A minibinder for a TACK-group response regulator, mutation by mutation

The target, a response regulator (possibly a single domain) from the TACK group: MKKHFFRILIIDDSNAMRYLLRQIIDRNDITPYVEDAPNGIIGIEKFIQFKPDLVILDLRMPDIDGLDVLKKMQELNPSSYVIVISSSTAKIDTQDAMKYGACDYIVKPFDRNEIAFKIIKALREKARNDQMKEYITSLNSTIK

The starting design, a 92-residue helical minibinder: SRAERFRRYALEVIRRSPPETRETLGNHVRALIDQAARGEDTPRARRFVQKSLERHAARAGVTAPTVEQLERLLADPAISERLYREIERLLQ

Predicted complex (target, then binder):
């Protein structure tokens, strides 16, 4: 059974937040492959180029609505998992993120362990889904 | 050999780690071996795995393998494949 390193993209306009998330990923031995973007436009560009397994997306960004970024990424690759981070407890933001296909969300302020747990959980589910897709694809290739 | 020392020390770090850490480290070592088998391992991935093993060796109070030992292991398909299988068995 082949093993792969995961790819994580962080989209957040806060330098401090991008640094914190990188440190959490490093400290918990999650993956060596992390990219970040300071806004939604660069985030979408990197999403296409880097092809992340997981995106950590801040909904509050100055250039474009984070929910539009989420929707665009899900259109481009519905296999990519997205955890949204909100600085608001507003139920509307959370409901909209889940409606547009986010796999989880985190509300600021947060515990480092909560973030690490949610990232690891999402990646395990992504790996399970990828294995299922690979199996189904293999069956289709065998049926000629 | 240095490749054999990596195998022994890496297995010990993994074995002495808590179950969740054991799975994580085992998957990372196997992922790096898989990359190396395809000629695709990178200095970034090698440093990541080495750093992770060192961190957990220190916490477990055991000898961590060295970067030189890792490089020799990745250059030796027979020992790499054996380590891969040993980790697989350990995680079952």
């Amino acid at each position: 059974m082949k093993k792969h390193f995961f790819r994580i993209l962080i989209i957040d306009d806060s330098n401090a937040m991008r640094y914190l998330l990188r440190q959490i990923i490093d400290r918990n031995d999650i993956t060596p492959y992390v990219e970040d973007a300071p806004n939604g436009i660069i985030g979408i560009e990197k999403f296409i180029q880097f092809k992340p397994d997981l995106v950590i997306l801040d909904l509050r960004m100055p250039d474009i609505d984070g929910l539009d970024v989420l929707k665009k990424m899900q259109e481009l690759n519905p296999s990519s998992y997205v955890i949204v981070i909100s600085s608001s407890t507003a139920k509307i933001d959370t409901q909209d993120a889940m409606k547009y296909g986010a796999c989880d969300y985190i509300v600021k302020p947060f515990d480092r362990n909560e973030i690490a747990f949610k990232i690891i959980k999402a990646l395990r589910e992504k790996a399970r889904n990828d294995q299922m897709k690979e199996y189904i694809t293999s069956l289709n290739s065998t049926i000629k | 050999s240095r490749a054999e020392r990596f195998r022994r020390y890496a297995l010990e770090v993994i074995r002495r780690s808590p179950p969740e850490t054991r799975e994580t480290l085992g998957n990372h070592v196997r992922a790096l071996i898989d990359q190396a088998a395809r000629g695709e391992d990178t200095p970034r991935a090698r440093r990541f795995v080495q750093k992770s093993l060192e961190r957990h060796a220190a916490r477990a109070g055991v000898t961590a393998p060295t970067v030189e030992q890792l490089e020799r292991l990745l250059a030796d398909p027979a020992i790499s494949e054996r380590l891969y299988r040993e980790i697989e068995r350990l995680l079952q």

The starting design lay mainly against two target loops. The N-terminal segment offered Lys3, His4 and the aromatic Phe5, while a second stretch ran from the acidic Asp29 through Ile30, Thr31 and Pro32 to Tyr33 on a strand. The binder met them chiefly with helices 2 and 3. All structures and effects described here were predicted by computation and assessed at the interface, not measured.

Each mutation was made in the binder, and each mutant was compared with the parent sequence, the best design up to that point.

1. The pair p.Ala45Glu and p.Phe48Leu, in helix 3, was predicted to be neutral. Glu45 kept alanine's contact with target Phe5 and added a hydrogen bond to Tyr33, whereas the smaller Leu48 held target Asp29, Thr31 and Pro32 but lost Phe5 and Ile30. Elsewhere, binder Lys51 gained a salt bridge to target Asp26, and binder Thr42 lost its hydrogen bond to Tyr33. Gains and losses may have cancelled, and the parent sequence stood.

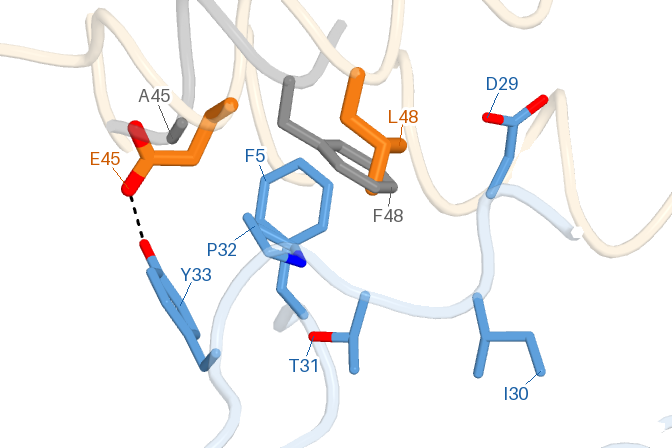
The mutations p.Phe48Leu and p.Ala45Glu beside target Phe5 and Asp29 to Tyr33, with old side chains gray, new ones orange and target residues blue. Throughout, dashed lines are the polar contacts of just the one model drawn; the description keeps to bonds found in a majority of the models.

2. Together, p.Arg30Phe and p.Ala31Asp in helix 2 were predicted to impair binding. Phe30 still lay against target Lys3, without arginine's like charge. Asp31 kept alanine's contacts with target Lys3, His4 and Phe5 and hydrogen-bonded to the His4 backbone, but binder Tyr84 lost its bond to the backbone of target Met1. Partly burying a carboxylate may have cost more than the new bond repaid, although neither mutation was tested alone. Both were dropped.

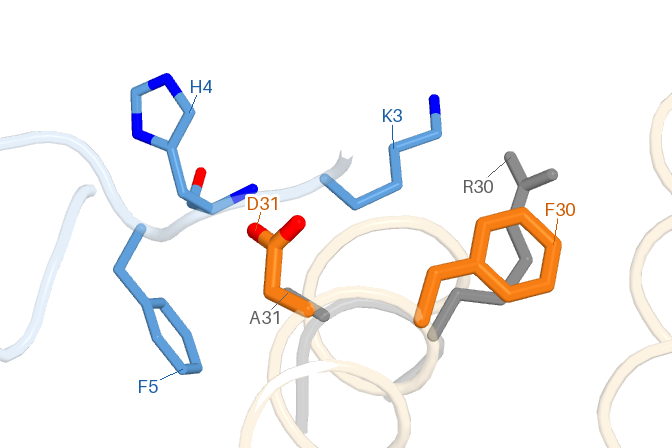
The mutations p.Ala31Asp and p.Arg30Phe with target Lys3, His4 and Phe5.

3. With p.Glu23Met, in helix 2, binding was predicted to stay about the same. The glutamate had only grazed target Arg124, and methionine found no lasting partner, so there was apparently little to lose here in this parent sequence. Glu23 stayed.

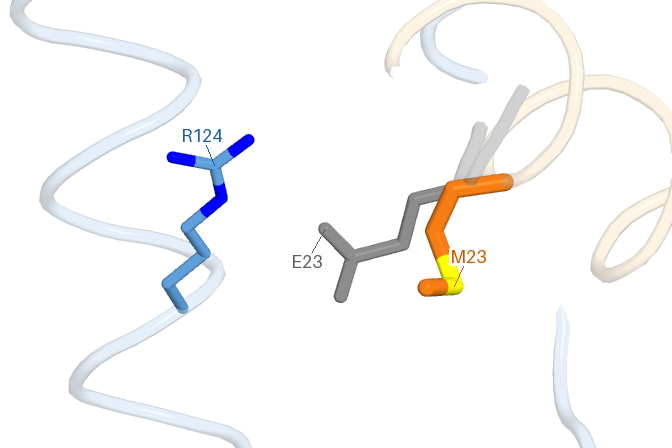
The mutation p.Glu23Met with target Arg124.

4. Combining p.Glu23Ser and p.Leu32Lys in helix 2 was predicted to be strongly deleterious. No reliable binding arrangement emerged, so there were no new contacts to inspect. Glu23 had been marginal to target Arg124, and Leu32 to target Phe5. Since position 23 had tolerated methionine, suspicion fell on the lysine, whose charge might have disturbed hydrophobic packing, but this remained an inference. Neither was kept.

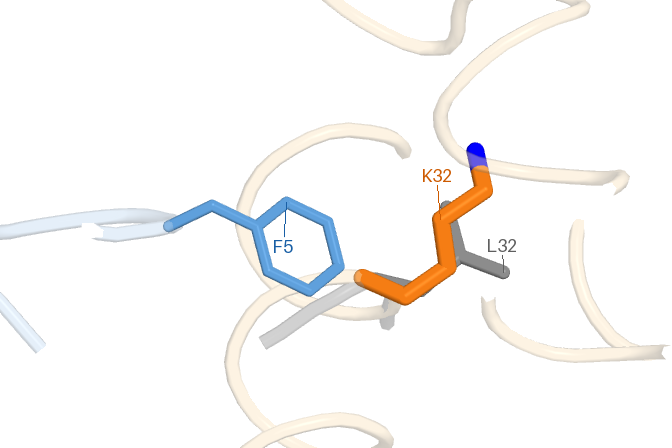
The mutation p.Leu32Lys with target Phe5.

5. Lengthening a helix 2 amide with p.Asn27Gln was predicted to impair binding. Asparagine had rested against target Lys3, while glutamine hardly met it. Binder His28 also lost its hydrogen bond to the backbone of target Asp29, and binder Ser52 stopped packing there. The extra methylene seemed to unsettle the neighbouring fit, and Asn27 was retained.

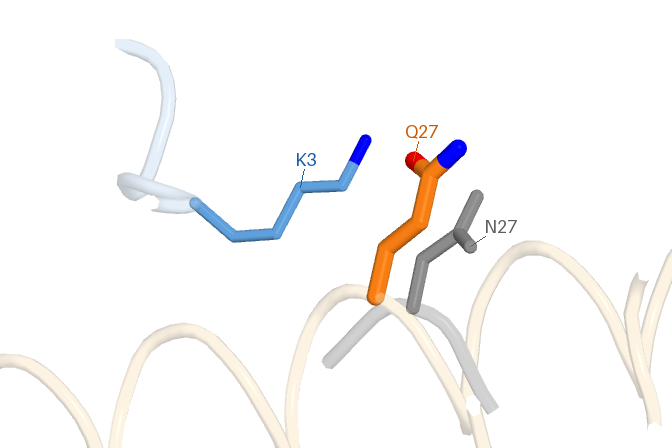
The mutation p.Asn27Gln with target Lys3.

6. The helix 2 mutation p.Glu20Phe was predicted to improve binding. Glutamate had made no persistent contact, but the phenyl ring settled against Ile120 and Arg124 on a target helix. An aromatic ring suits both an aliphatic side chain and the long stem and flat guanidinium of arginine. This added surface apparently outweighed the packing lost between binder Ser52 and target Asp29. The mutant became the parent sequence.

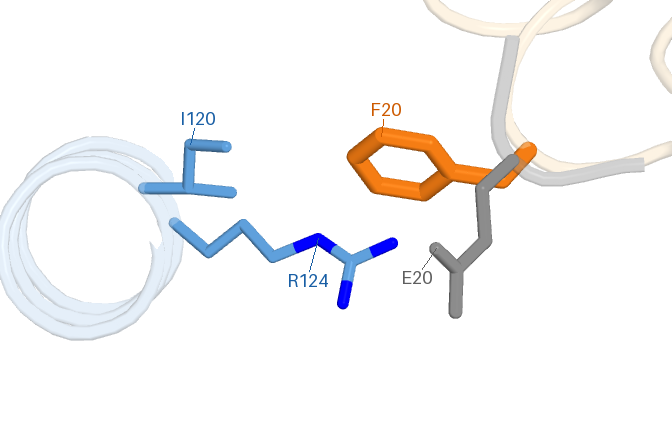
The mutation p.Glu20Phe with target Ile120 and Arg124.

7. Pairing p.His28Asn in helix 2 with p.Val67Pro in helix 4 was predicted to be beneficial. Histidine had packed on target Phe5 and, in this parent sequence, hydrogen-bonded to the Asp29 backbone. Asparagine did both and also bonded to the Ile30 backbone, a job suited to a compact amide. Binder Arg44 gained a bond to the backbone of target Pro32, while binder Phe48 left Phe5. Position 67 had no stable target contact before or after, making Asn28 the likelier contributor, though it was not isolated. Both were carried forward.

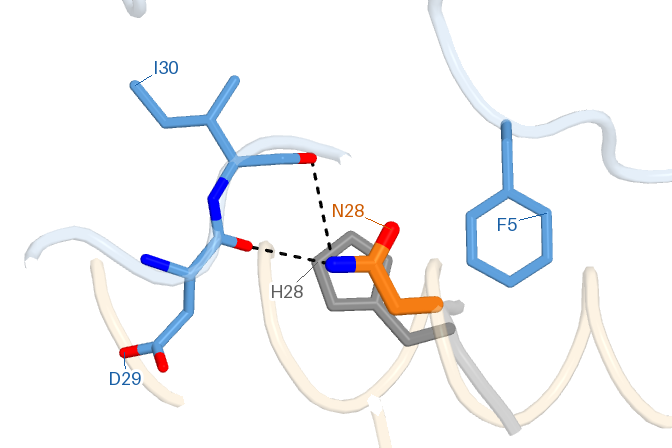
The mutation p.His28Asn with target Phe5, Asp29 and Ile30.

8. In helix 3, p.His56Gln was predicted to be neutral. Glutamine reproduced histidine's hydrogen bond to target Asp29, suggesting that either donor could serve this carboxylate. The parent sequence kept His56.

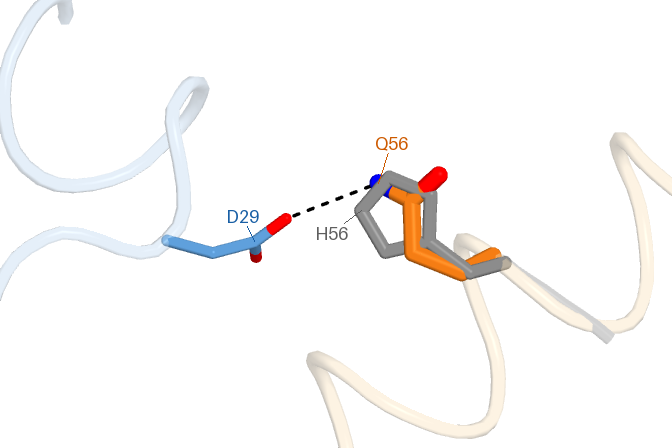
The mutation p.His56Gln with target Asp29.

9. The mutation p.Asn28Trp was predicted to impair binding severely. The indole packed on target Phe5, Asp29 and Ile30 but gave up asparagine's backbone hydrogen bonds. Binder Glu23 lost a salt bridge it had by then formed with target Arg124, and binder Arg44 lost its bond to Pro32. Since histidine and asparagine had both bonded to this loop, bulk seemed a poor substitute for satisfying its backbone. Asn28 remained.

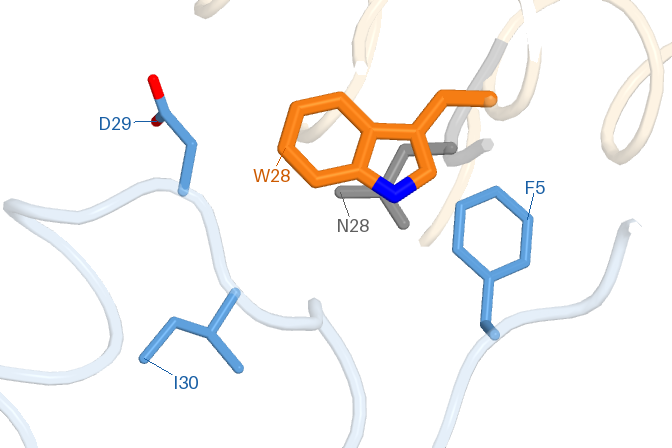
The mutation p.Asn28Trp with target Phe5, Asp29 and Ile30.

10. The combination of p.Tyr9Lys in helix 1 and p.Ser17Thr in the following loop was predicted to improve binding. Neither position held a target contact before or after. However, binder Phe20 now reached target Phe117 and hydrogen-bonded through its backbone to Arg124, against which binder Glu23 also packed. The pair may have repositioned the start of helix 2, but the contacts did not show how, or which mutation mattered. Both entered the parent sequence.

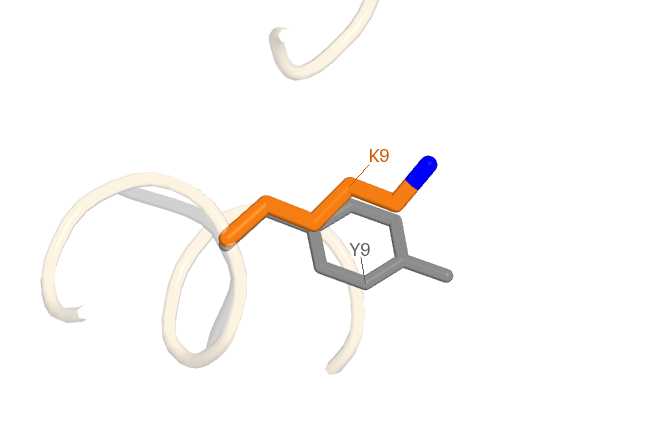
The mutation p.Tyr9Lys, with no target residue near enough to be drawn.

11. For p.Asn27Val with p.Phe48Tyr, the predicted effect was strongly deleterious. Asn27 by now only brushed target Lys3, whereas valine packed on Lys3 and Phe6. Tyr48 hydrogen-bonded to the backbone of target Ile30 and Thr31 but lost phenylalanine's packing on Ile30. Farther off, binder Phe20 and Thr24 both let go of target Arg124. Local gains thus seemed to come at the expense of another patch, and the pair was discarded.

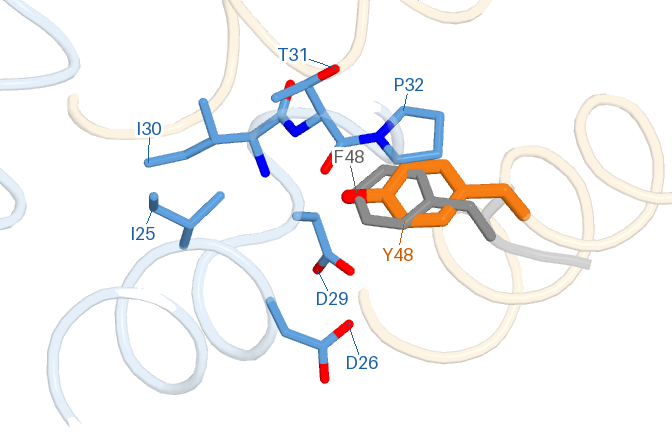
The mutation p.Phe48Tyr with target Ile25, Asp26 and Asp29 to Pro32.

12. Trimming a helix 2 side chain with p.Gln35Ala was predicted to leave binding essentially unchanged. Glutamine's packing on target Phe5 and hydrogen bond to Tyr33 both disappeared, so these contacts were apparently dispensable, perhaps because other binder residues also engaged those rings. The parent sequence was unchanged.

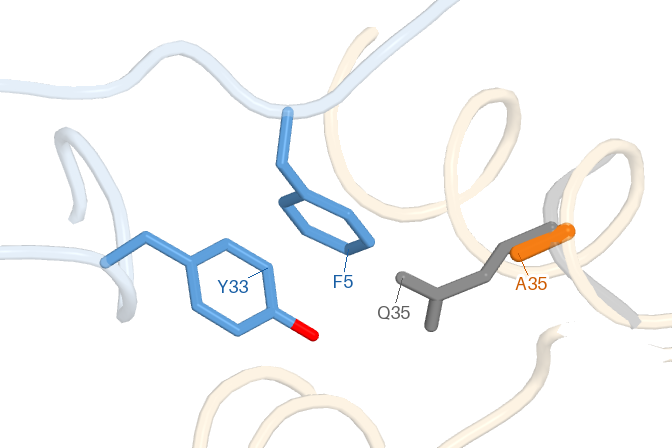
The mutation p.Gln35Ala with target Phe5 and Tyr33.

13. Introducing p.Asp34Lys in helix 2 and p.Val49Ile in helix 3 was predicted to impair binding greatly. Aspartate had hydrogen-bonded to the backbone of target Lys3, but lysine made no lasting contact. Ile49 packed on target Phe5 as valine had, while binder Phe20 and Glu23 lost their packing on target Arg124. Replacing a hydrogen-bond acceptor with a positive charge near the basic N-terminus was a plausible cause, though isoleucine's extra bulk could not be excluded. Neither was adopted.

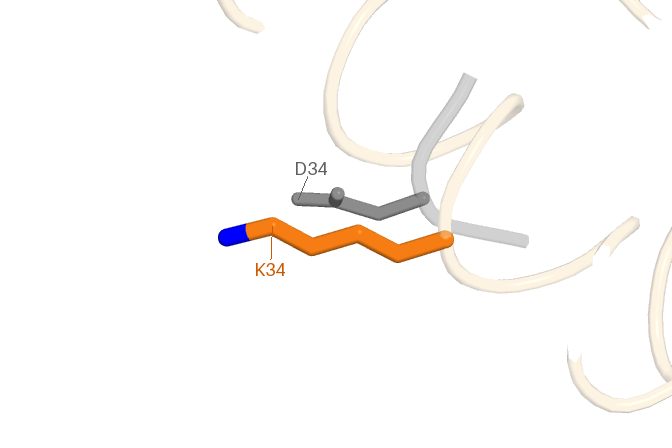
The mutation p.Asp34Lys, with the old binder laid onto the new pose and no target residue near enough to be drawn.

14. The helix 3 pair p.Phe48Met and p.Arg55Tyr was predicted to be highly deleterious. Phe48 had covered target Asp29 to Pro32, and Arg55 had packed on target Arg27 and formed a salt bridge with Asp29. The mutant could not be placed reliably on the target. Altering both supports of this loop at once may have been too much, and both original residues stayed.

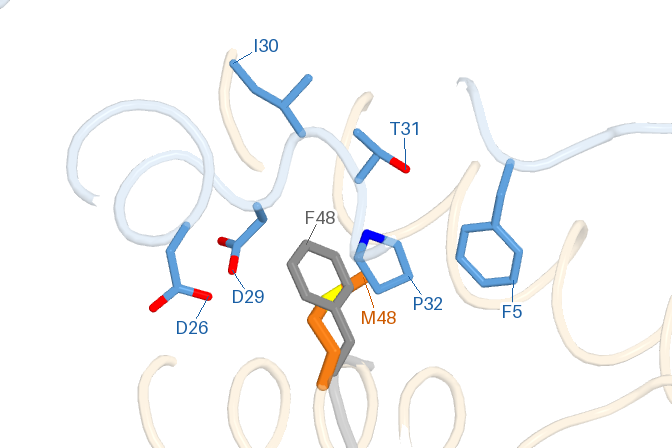
The mutation p.Phe48Met with target Phe5, Asp26 and Asp29 to Pro32.

15. With p.Thr21Ile in helix 2 as its partner, p.Phe48Met was again predicted to impair binding severely. Ile21 lost threonine's faint contact with target Asp29, and Met48 gained target Phe5 but lost Ile30. Binder Asn28 and His56 lost hydrogen bonds to Ile30 and Asp29 respectively, and binder Val49 left Phe5. The shared methionine was the natural suspect, though never tested alone. Leucine had been tolerated alongside Glu45, so a ring was not strictly required at position 48. This mutant was set aside.

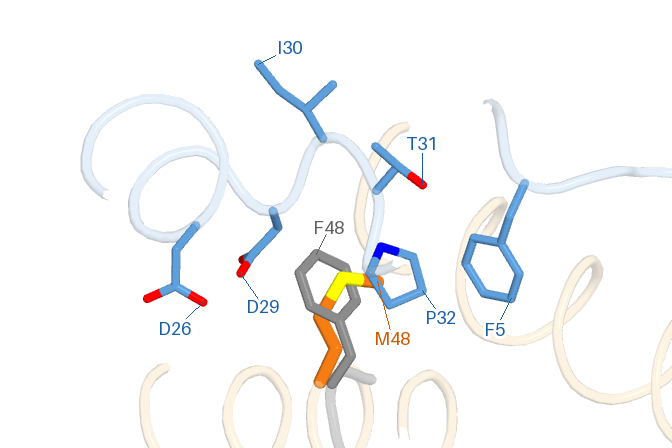
The mutation p.Phe48Met in this mutant, with target Phe5, Asp26 and Asp29 to Pro32.

16. Placing tyrosines in helices 2 and 5 with p.Arg30Tyr and p.Arg85Tyr was predicted to be deleterious. Tyr30 packed on target Lys3 without arginine's like charge, and position 85 stayed out of steady contact. Yet binder Ala31, Asp34 and Tyr84 all lost their hold on Lys3. As in mutant 2, an aromatic residue at position 30 accompanied a looser grip on part of the N-terminal segment, although both mutants carried a second mutation. The parent sequence stood.

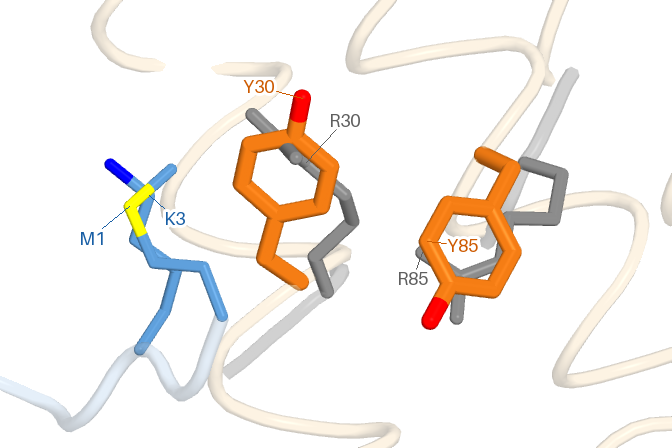
The mutations p.Arg30Tyr and p.Arg85Tyr with target Met1 and Lys3.

The best design overall was mutant 10, carrying p.Tyr9Lys, p.Ser17Thr, p.Glu20Phe, p.His28Asn and p.Val67Pro. Its interface was modelled with confidence, and it was predicted to bind far better than the starting design.

Its sequence: SRAERFRRKALEVIRRTPPFTRETLGNNVRALIDQAARGEDTPRARRFVQKSLERHAARAGVTAPTPEQLERLLADPAISERLYREIERLLQ

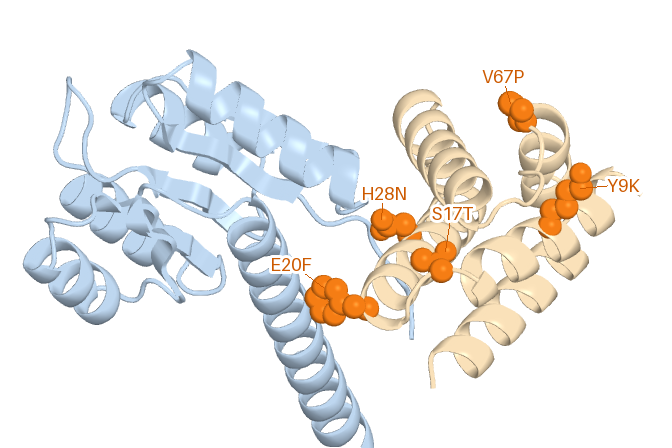
The whole final complex, with the target pale blue, the binder pale orange and side chains that differ from the start as orange spheres.

The predictions favored a binder that held three parts of this target together. At the helix bearing target Phe117, Ile120 and Arg124, they favored an aromatic residue at binder position 20, with Glu23 and Thr24 as polar partners for the arginine. At the target's Asp29 to Pro32 loop, they favored a compact backbone-bonding amide at binder position 28, hydrophobic cover from Phe48, and polar or positive partners for Asp29 from Ser52, Arg55 and His56, where glutamine also served. At the N-terminal segment, the favored design surrounded target Phe5 with nonpolar Ala31, Leu32, Ala45 and Val49, and bonded to the Lys3 backbone through Asp34.

The predictions argued against tryptophan at binder position 28 and glutamine at 27. Less certainly, because these came in pairs, they disfavored charge at 31 or 32, lysine at 34, aromatics at 30, and methionine or tyrosine at 48. New local contacts were not enough when the grip on target Lys3, the Asp29 loop or Arg124 slipped.